The target was the MAGE domain of human Necdin.

Target sequence: LVQKAHELMWYVLVKDQKKMIIWFPDMVKDVIGSYKKWCRSILRRTSLILARVFGLHLRLTSLHTMEFALVKALEPEELDRVALSNRMPMTGLLLMILSLIYVKGRGARESAVWNVLRILGLRPWKKHSTFGDVRKLITEEFVQMNYLKYQRVPYVEPPEYEFFWGSRASREITKMQIMEFLARVFKKDPQAWPSRYREA

Starting minibinder sequence: MYSEEFFKRVEEIYQDVKEEVKRLIKEDPEKARKFGPKTYEAMLRKALEENGVELPEEHLDILVFELNSLHDKVFGLKN

Folding the sequences together gives this model.
């Protein structure tokens, strides 16, 4: 159940990033699958994860058509509480970005990274009380450390950039560490995490 | 059938249940903290039956999720 909740969380994040409709029957068919009996529990846990980690609310936009949207949490204090625990150090920021790249498979557009980070109150041109100049951190310092690669997307105007795992991240950071990071967010046993690491 | 008017009526029924849940939370939060998905399903099924409405299970799943979300905003997200 926990594994399906994490899969559903990433499913809706990807759908939102691609500006696609988050449709309940597709969530059941494509993600929940044979776990239909636990649909309510899976949805509930997914919603908690989205709120705690990303400051997002999975909001029903139409009961008739069964459509959802991801919206900002209604209260900034909820986002602050997720980021509040001095348990989101620079390593936690890096793991969040690496996790997003991992979910997308190859790379993550800079805009997608900032959309996720904005939920935690991190903005590209604003210093953060805990992380300082976050744009410099993720586009320069993590890149200089070889944890990330930051490359221009070819043939796109205006210029867009992508983040990839750097060579150091690929050597030093394991799938288990990604799963343990997610476990700390949910305060659950890491062995209950989704099998998301399996390729198609 | 399942028309826009049907779902409008369902939404009205849901709103009544939601307000009752909010009232119960306000009046006795210790008791309300113990409410679970089966509690909310029972409240929804009772309200639908009293209004003569049969709702598909997928839509019921969504409404239970909405009440669980309300519950978690009050009791769960502070952890």
């Amino acid at each position: 159940l926990v594994q399906k909740a994490h899969e559903l969380m990433w499913y809706v994040l990807v759908k939102d990033q691609k500006k696609m409709i988050i449709w309940f029957p597709d969530m059941v068919k494509d993600v929940i699958g044979s776990y239909k009996k636990w649909c309510r529990s899976i949805l509930r846990r997914t919603s908690l994860i989205l709120a705690r980690v990303f400051g997002l609310h999975l909001r029903l936009t139409s009961l008739h058509t069964m459509e959802f949207a991801l919206v900002k949490a209604l209260e900034p204090e909820e986002l602050d509480r997720v980021a509040l625990s001095n348990r989101m150090p620079m390593t936690g920021l890096l793991l969040m970005i690496l996790s997003l790249i991992y979910v997308k498979g190859r790379g993550a557009r800079e805009s997608a990274v900032w959309n996720v980070l904005r939920i935690l109150g991190l903005r590209p041109w604003k210093k953060h009380s805990t992380f300082g100049d976050v744009r410099k951190l993720i586009t320069e310092e993590f890149v200089q450390m070889n944890y990330l690669k930051y490359q221009r997307v070819p043939y796109v105007e205006p210029p867009e950039y992508e983040f990839f795992w750097g060579s150091r991240a690929s050597r030093e950071i394991t799938k288990m560490q990604i799963m343990e990071f997610l476990a700390r967010v949910f305060k659950k046993d890491p062995q209950a995490w989704p099998s998301r690491y399996r390729e198609a | 059938m399942y028309s826009e008017e049907f779902f409008k009526r369902v939404e009205e029924i849901y709103q009544d249940v939601k307000e009752e849940v909010k009232r119960l939370i306000k009046e006795d939060p210790e008791k309300a903290r113990k409410f679970g998905p089966k509690t909310y399903e029972a409240m929804l099924r009772k309200a639908l039956e009293e209004n003569g409405v049969e709702l598909p299970e997928e839509h019921l799943d969504i409404l239970v999720f909405e009440l669980n979300s309300l519950h978690d905003k009050v009791f769960g997200l502070k952890n």

All structures and outcomes described here were computed predictions rather than measurements, and real binding may differ.

The first step introduced Phe7Leu and Asp61Glu into the binder, and this form was predicted to perform far worse than the starting design, which remained the baseline. Binder Phe7 had rested against target Leu63 and His64, while binder Asp61 had formed a salt bridge with target Arg40. The mutant could not be placed reliably on the target, so its contacts could not reveal which mutation was responsible.

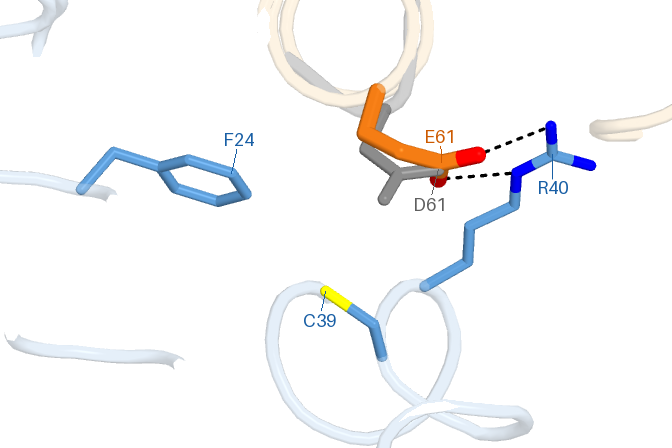
Asp61Glu is shown with target Phe24, Cys39 and Arg40, with the old side chain in gray, the new one in orange and target residues in blue. Each close-up shows one of several predicted models, with close polar atoms joined by dashes; some don't hold up in repeat predictions, and the text doesn't count them.

In the second step, Glu41Trp and Val64Glu were expected to lower affinity and were discarded. The new glutamate paired with target Arg40, but the tryptophan found no lasting partner, and the salt bridges from binder Glu41 and Glu57 to that arginine disappeared. The new charge pair may not have compensated for those lost.

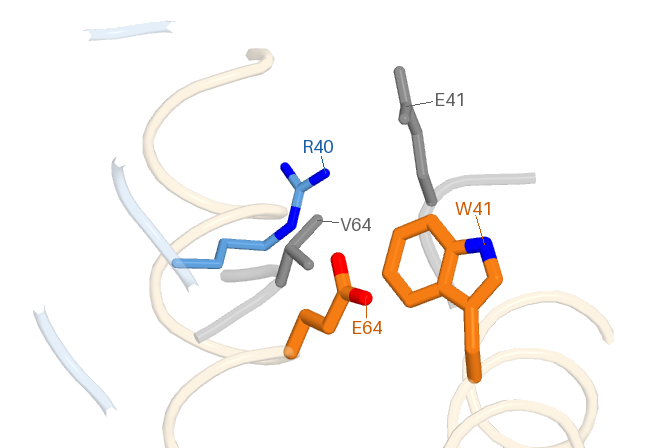
Val64Glu and Glu41Trp are shown with target Arg40.

For His59Ser with Phe65Tyr, little effect on affinity was expected, and the baseline stood. The tyrosine kept the ring's contacts and added hydrogen bonds to target Ser47 and the Leu58 backbone. The short serine, however, lost the histidine's hydrogen bond to the backbone of target Leu63 and scarcely reached that residue or Met66. A gain and a loss may have cancelled.

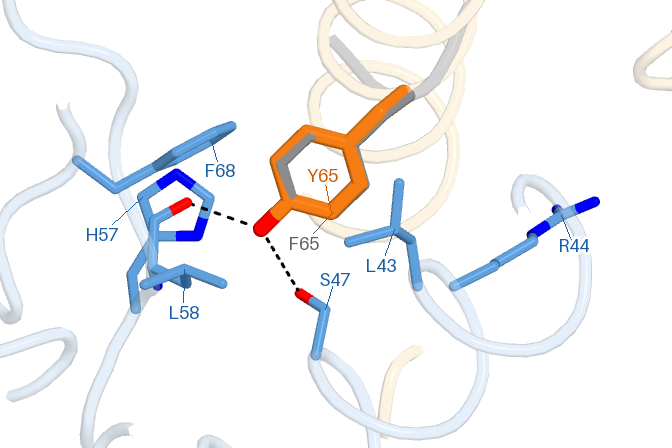
Phe65Tyr is shown among target Leu43, Ser47, Leu58 and Phe68.

With Phe7Gln and Glu58Phe, the binder was predicted to rank far below the baseline, and neither was kept. These mutations removed the ring beside target Leu63 and His64 and the glutamate beside target Phe24, and no dependable bound arrangement emerged. As in the first step, losing the aromatic side chain at binder position 7 was a possible cause, although it was not tested alone.

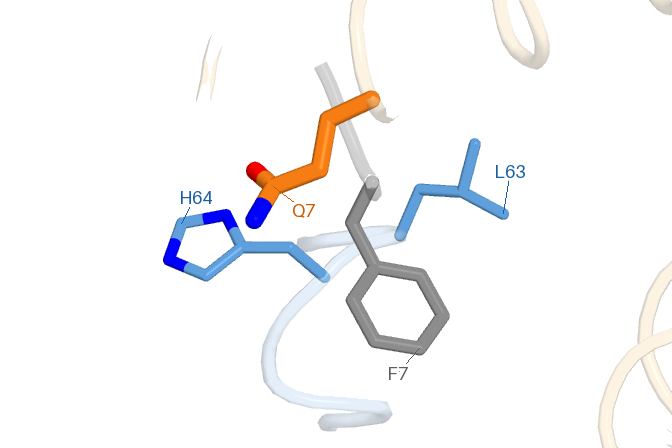
Phe7Gln is shown with target Leu63 and His64.

With Glu57Asp and Asp72Trp in place, modelled binding was far weaker, and the pair was rejected. The shorter acid at binder position 57 no longer bridged to target Arg40. The tryptophan lay against target Leu48 and Ala51 but gave up the aspartate's salt bridge to target Arg44. Extra nonpolar contact apparently did not replace charge pairing with these arginines.

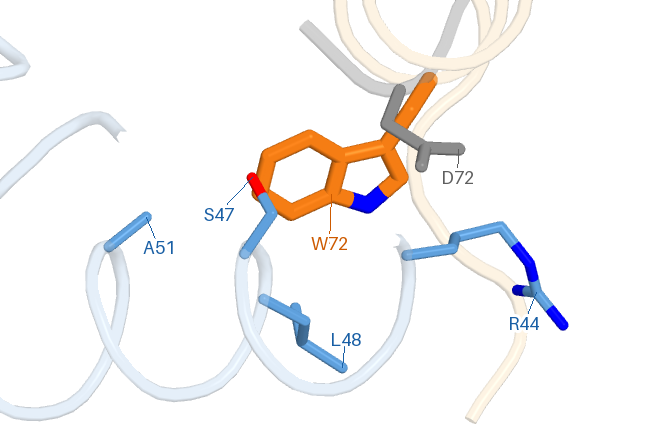
Asp72Trp is shown with target Arg44, Ser47, Leu48 and Ala51.

In the sixth step, the form carrying Asp61Glu and Asn79Ser was predicted to perform on a par with the baseline, which was retained. Binder Glu61 preserved the salt bridge to target Arg40, and the terminal serine met target Lys188. Either acid therefore seemed acceptable at position 61, pointing to Phe7Leu as the likelier source of the loss in the first step.

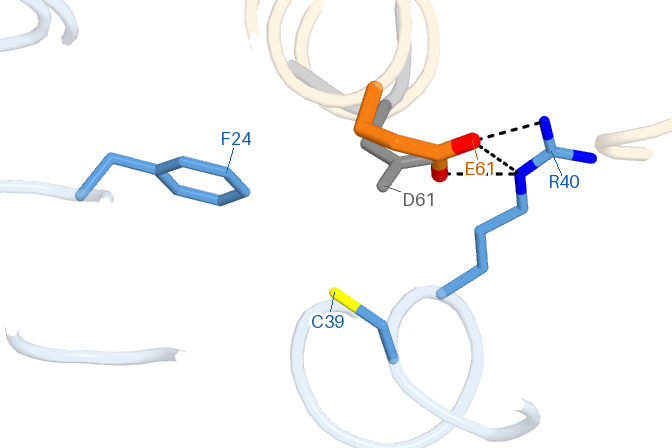
Asp61Glu is shown with target Phe24, Cys39 and Arg40.

Tyr2Ser and Ile62Leu together were expected to raise affinity, and this design became the baseline. Binder Tyr2 had only grazed target His64, and the serine made no consistent contact. Binder Leu62 occupied the same hydrophobic patch as the isoleucine, formed by target Phe24, Leu60, Leu63, Met66 and Phe68. Leucine may have fitted it better or stabilized the binder's helix, but the contacts did not explain the gain.

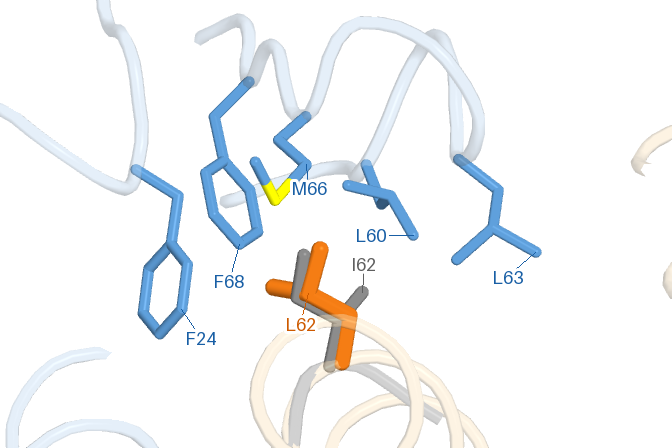
Ile62Leu is shown among target Phe24, Leu60, Leu63, Met66 and Phe68.

For Phe7Tyr with Lys78Asp, the computed effect on affinity was slightly beneficial, and both were carried forward. The tyrosine maintained an aromatic ring against target Leu63 and His64. Binder Lys78 had lacked a stable partner, whereas the aspartate brushed target Leu48, Ala51, Arg52 and His57. A negative charge near Arg52 might have helped, though the two contributions could not be separated.

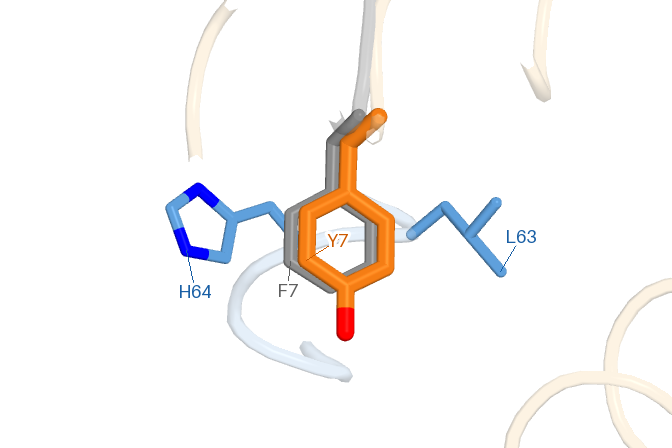
Phe7Tyr is shown with target Leu63 and His64.

With His59Gln and Asn68Gln, the binder was predicted to rank slightly above the baseline and replaced it. Binder Gln59, whose amide can donate a hydrogen bond much as histidine can, kept the bond to the backbone of target Leu63 and the contact with Met66. Binder Gln68 stayed against target Arg44. Elsewhere, binder Glu58 reached target Lys36 and binder Phe65 reached target Arg44 while other contacts lapsed, so the small gain may have reflected a resettling of the interface.

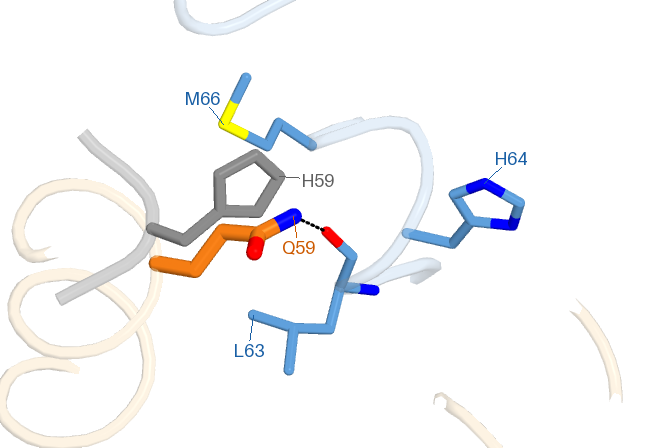
His59Gln is shown with target Leu63, His64 and Met66.

With Phe65Tyr and Asp72Leu in place, the binder was modelled as binding less well, and the baseline stood. The tyrosine again formed a hydrogen bond to the backbone of target Leu58, and the leucine remained against target Leu48. Target Arg44, however, lost its salt bridge to binder position 72 and its contacts with binder positions 65 and 68. Since Phe65Tyr had been tolerated in an earlier pairing, removal of the acid was the likelier cause.

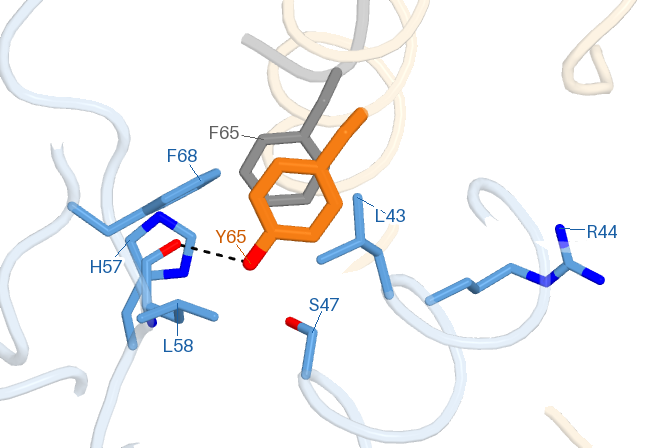
Phe65Tyr is shown among target Leu43, Arg44, Ser47, Leu58 and Phe68.

In the eleventh step, the form carrying Pro37Trp and Gln68Glu was predicted to perform about as well as the baseline and was not adopted. The tryptophan leaned on target Arg40, and the glutamate added a salt bridge to target Arg44. Binder Glu41 and Val64 meanwhile lost their close packing with Arg40, which may have offset these additions.

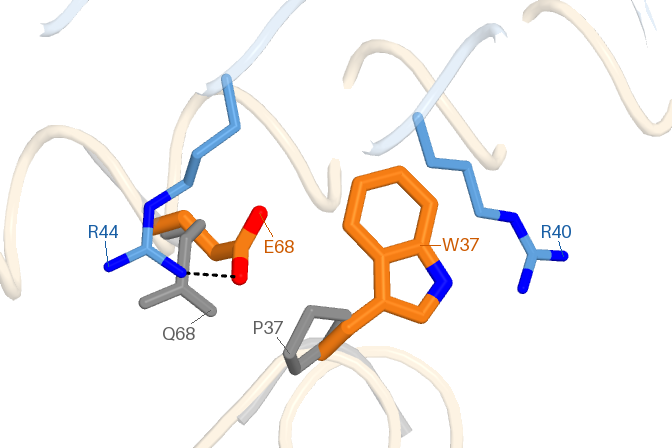
Gln68Glu and Pro37Trp are shown with target Arg40 and Arg44.

Tyr7Phe and Glu58Ala were expected to leave affinity essentially intact, and the baseline was unchanged. The restored phenylalanine touched target Leu63 and His64 as the tyrosine had, suggesting that the ring mattered more than the hydroxyl. The alanine gave up a salt bridge to target Lys36 and most of the contact with target Phe24, both apparently dispensable here.

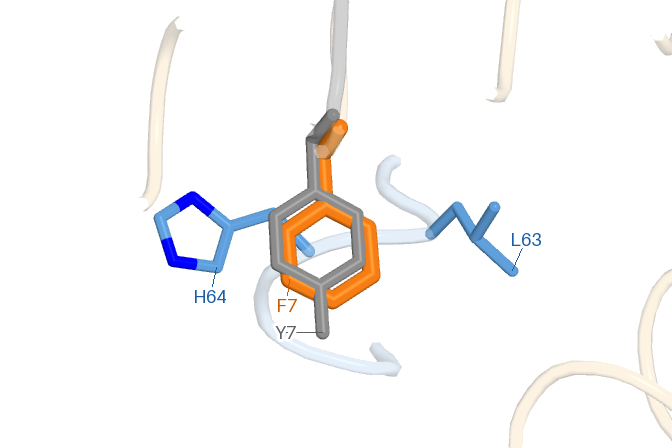
Tyr7Phe is shown with target Leu63 and His64, with the old binder superimposed on the new pose.

For Pro37Trp with Asn79Leu, the computed effect on affinity was detrimental, and neither was kept. Both positions had been marginal to the interface, but the tryptophan now lay along target Arg40, Ser41 and Arg44, and the leucine met target Leu48 and Ile49. Packing was lost elsewhere, including that of binder Phe65 with target Arg44. Because Pro37Trp had been tolerated alongside Gln68Glu, either the terminal leucine was unfavorable or that glutamate may have masked a cost of the tryptophan.

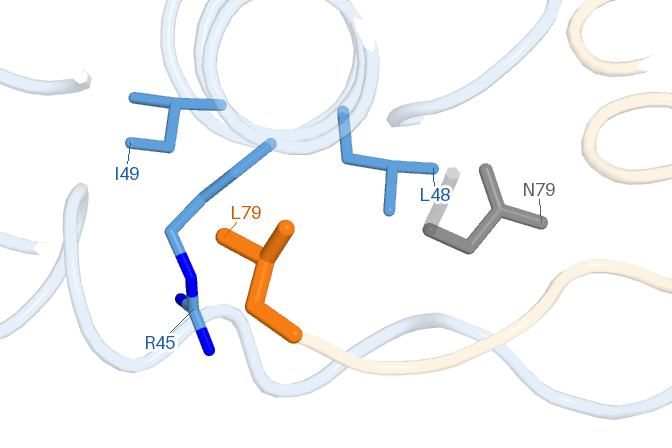
Asn79Leu is shown with target Arg45, Leu48 and Ile49, with the old binder superimposed on the new pose.

With Gln59Val and Asp72Tyr, the binder was predicted to rank far below the baseline, and the pair was discarded. No trustworthy complex was obtained, leaving the new contacts unknown. Valine's side chain could not have supplied the hydrogen bond to the backbone of target Leu63, nor tyrosine the salt bridge to target Arg44, so two polar anchors were probably removed at once.

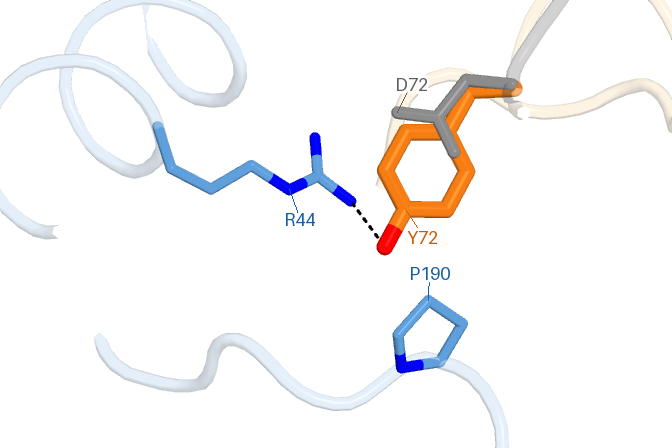
Asp72Tyr is shown with target Arg44 and Pro190, with the old binder superimposed on the new pose.

The best design was therefore the baseline established in the ninth step, carrying Tyr2Ser, Phe7Tyr, His59Gln, Ile62Leu, Asn68Gln and Lys78Asp. It was predicted to bind far better than the starting design, and its interface was modelled with confidence.

Final sequence: MSSEEFYKRVEEIYQDVKEEVKRLIKEDPEKARKFGPKTYEAMLRKALEENGVELPEEQLDLLVFELQSLHDKVFGLDN

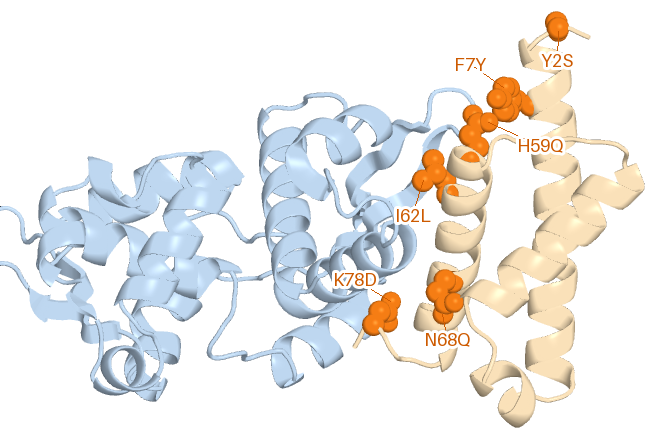
The whole final complex is shown with the target in pale blue, the binder in pale orange and the side chains that differ from the start as orange spheres.

Overall, the predictions favored a binder whose fourth helix combined a hydrophobic center with polar anchors. Binder Leu62 covered target Phe24, Leu60, Met66 and Phe68, while binder Phe65 lay against target Leu43, Ser47, Leu58 and Phe68. The target loop bearing Leu63 and His64 appeared best served by phenylalanine or tyrosine at binder position 7, together with a hydrogen bond donor at position 59 long enough to reach its backbone, such as glutamine. Acidic side chains at binder positions 41 and 61 paired with target Arg40, while binder Asp72 paired with target Arg44, supported by binder Gln68.

The predictions disfavored replacing the ring at binder position 7 with leucine or glutamine, and exchanging binder Asp72 for a bulky uncharged residue. Every such design fared worse, although each carried a second mutation. Adding large hydrophobic side chains at the margins, at binder positions 37, 41, 58 or 79, brought no predicted benefit in the combinations tried, whereas the favored designs changed the central contacts conservatively and preserved charge pairing with both Arg40 and Arg44 of the target.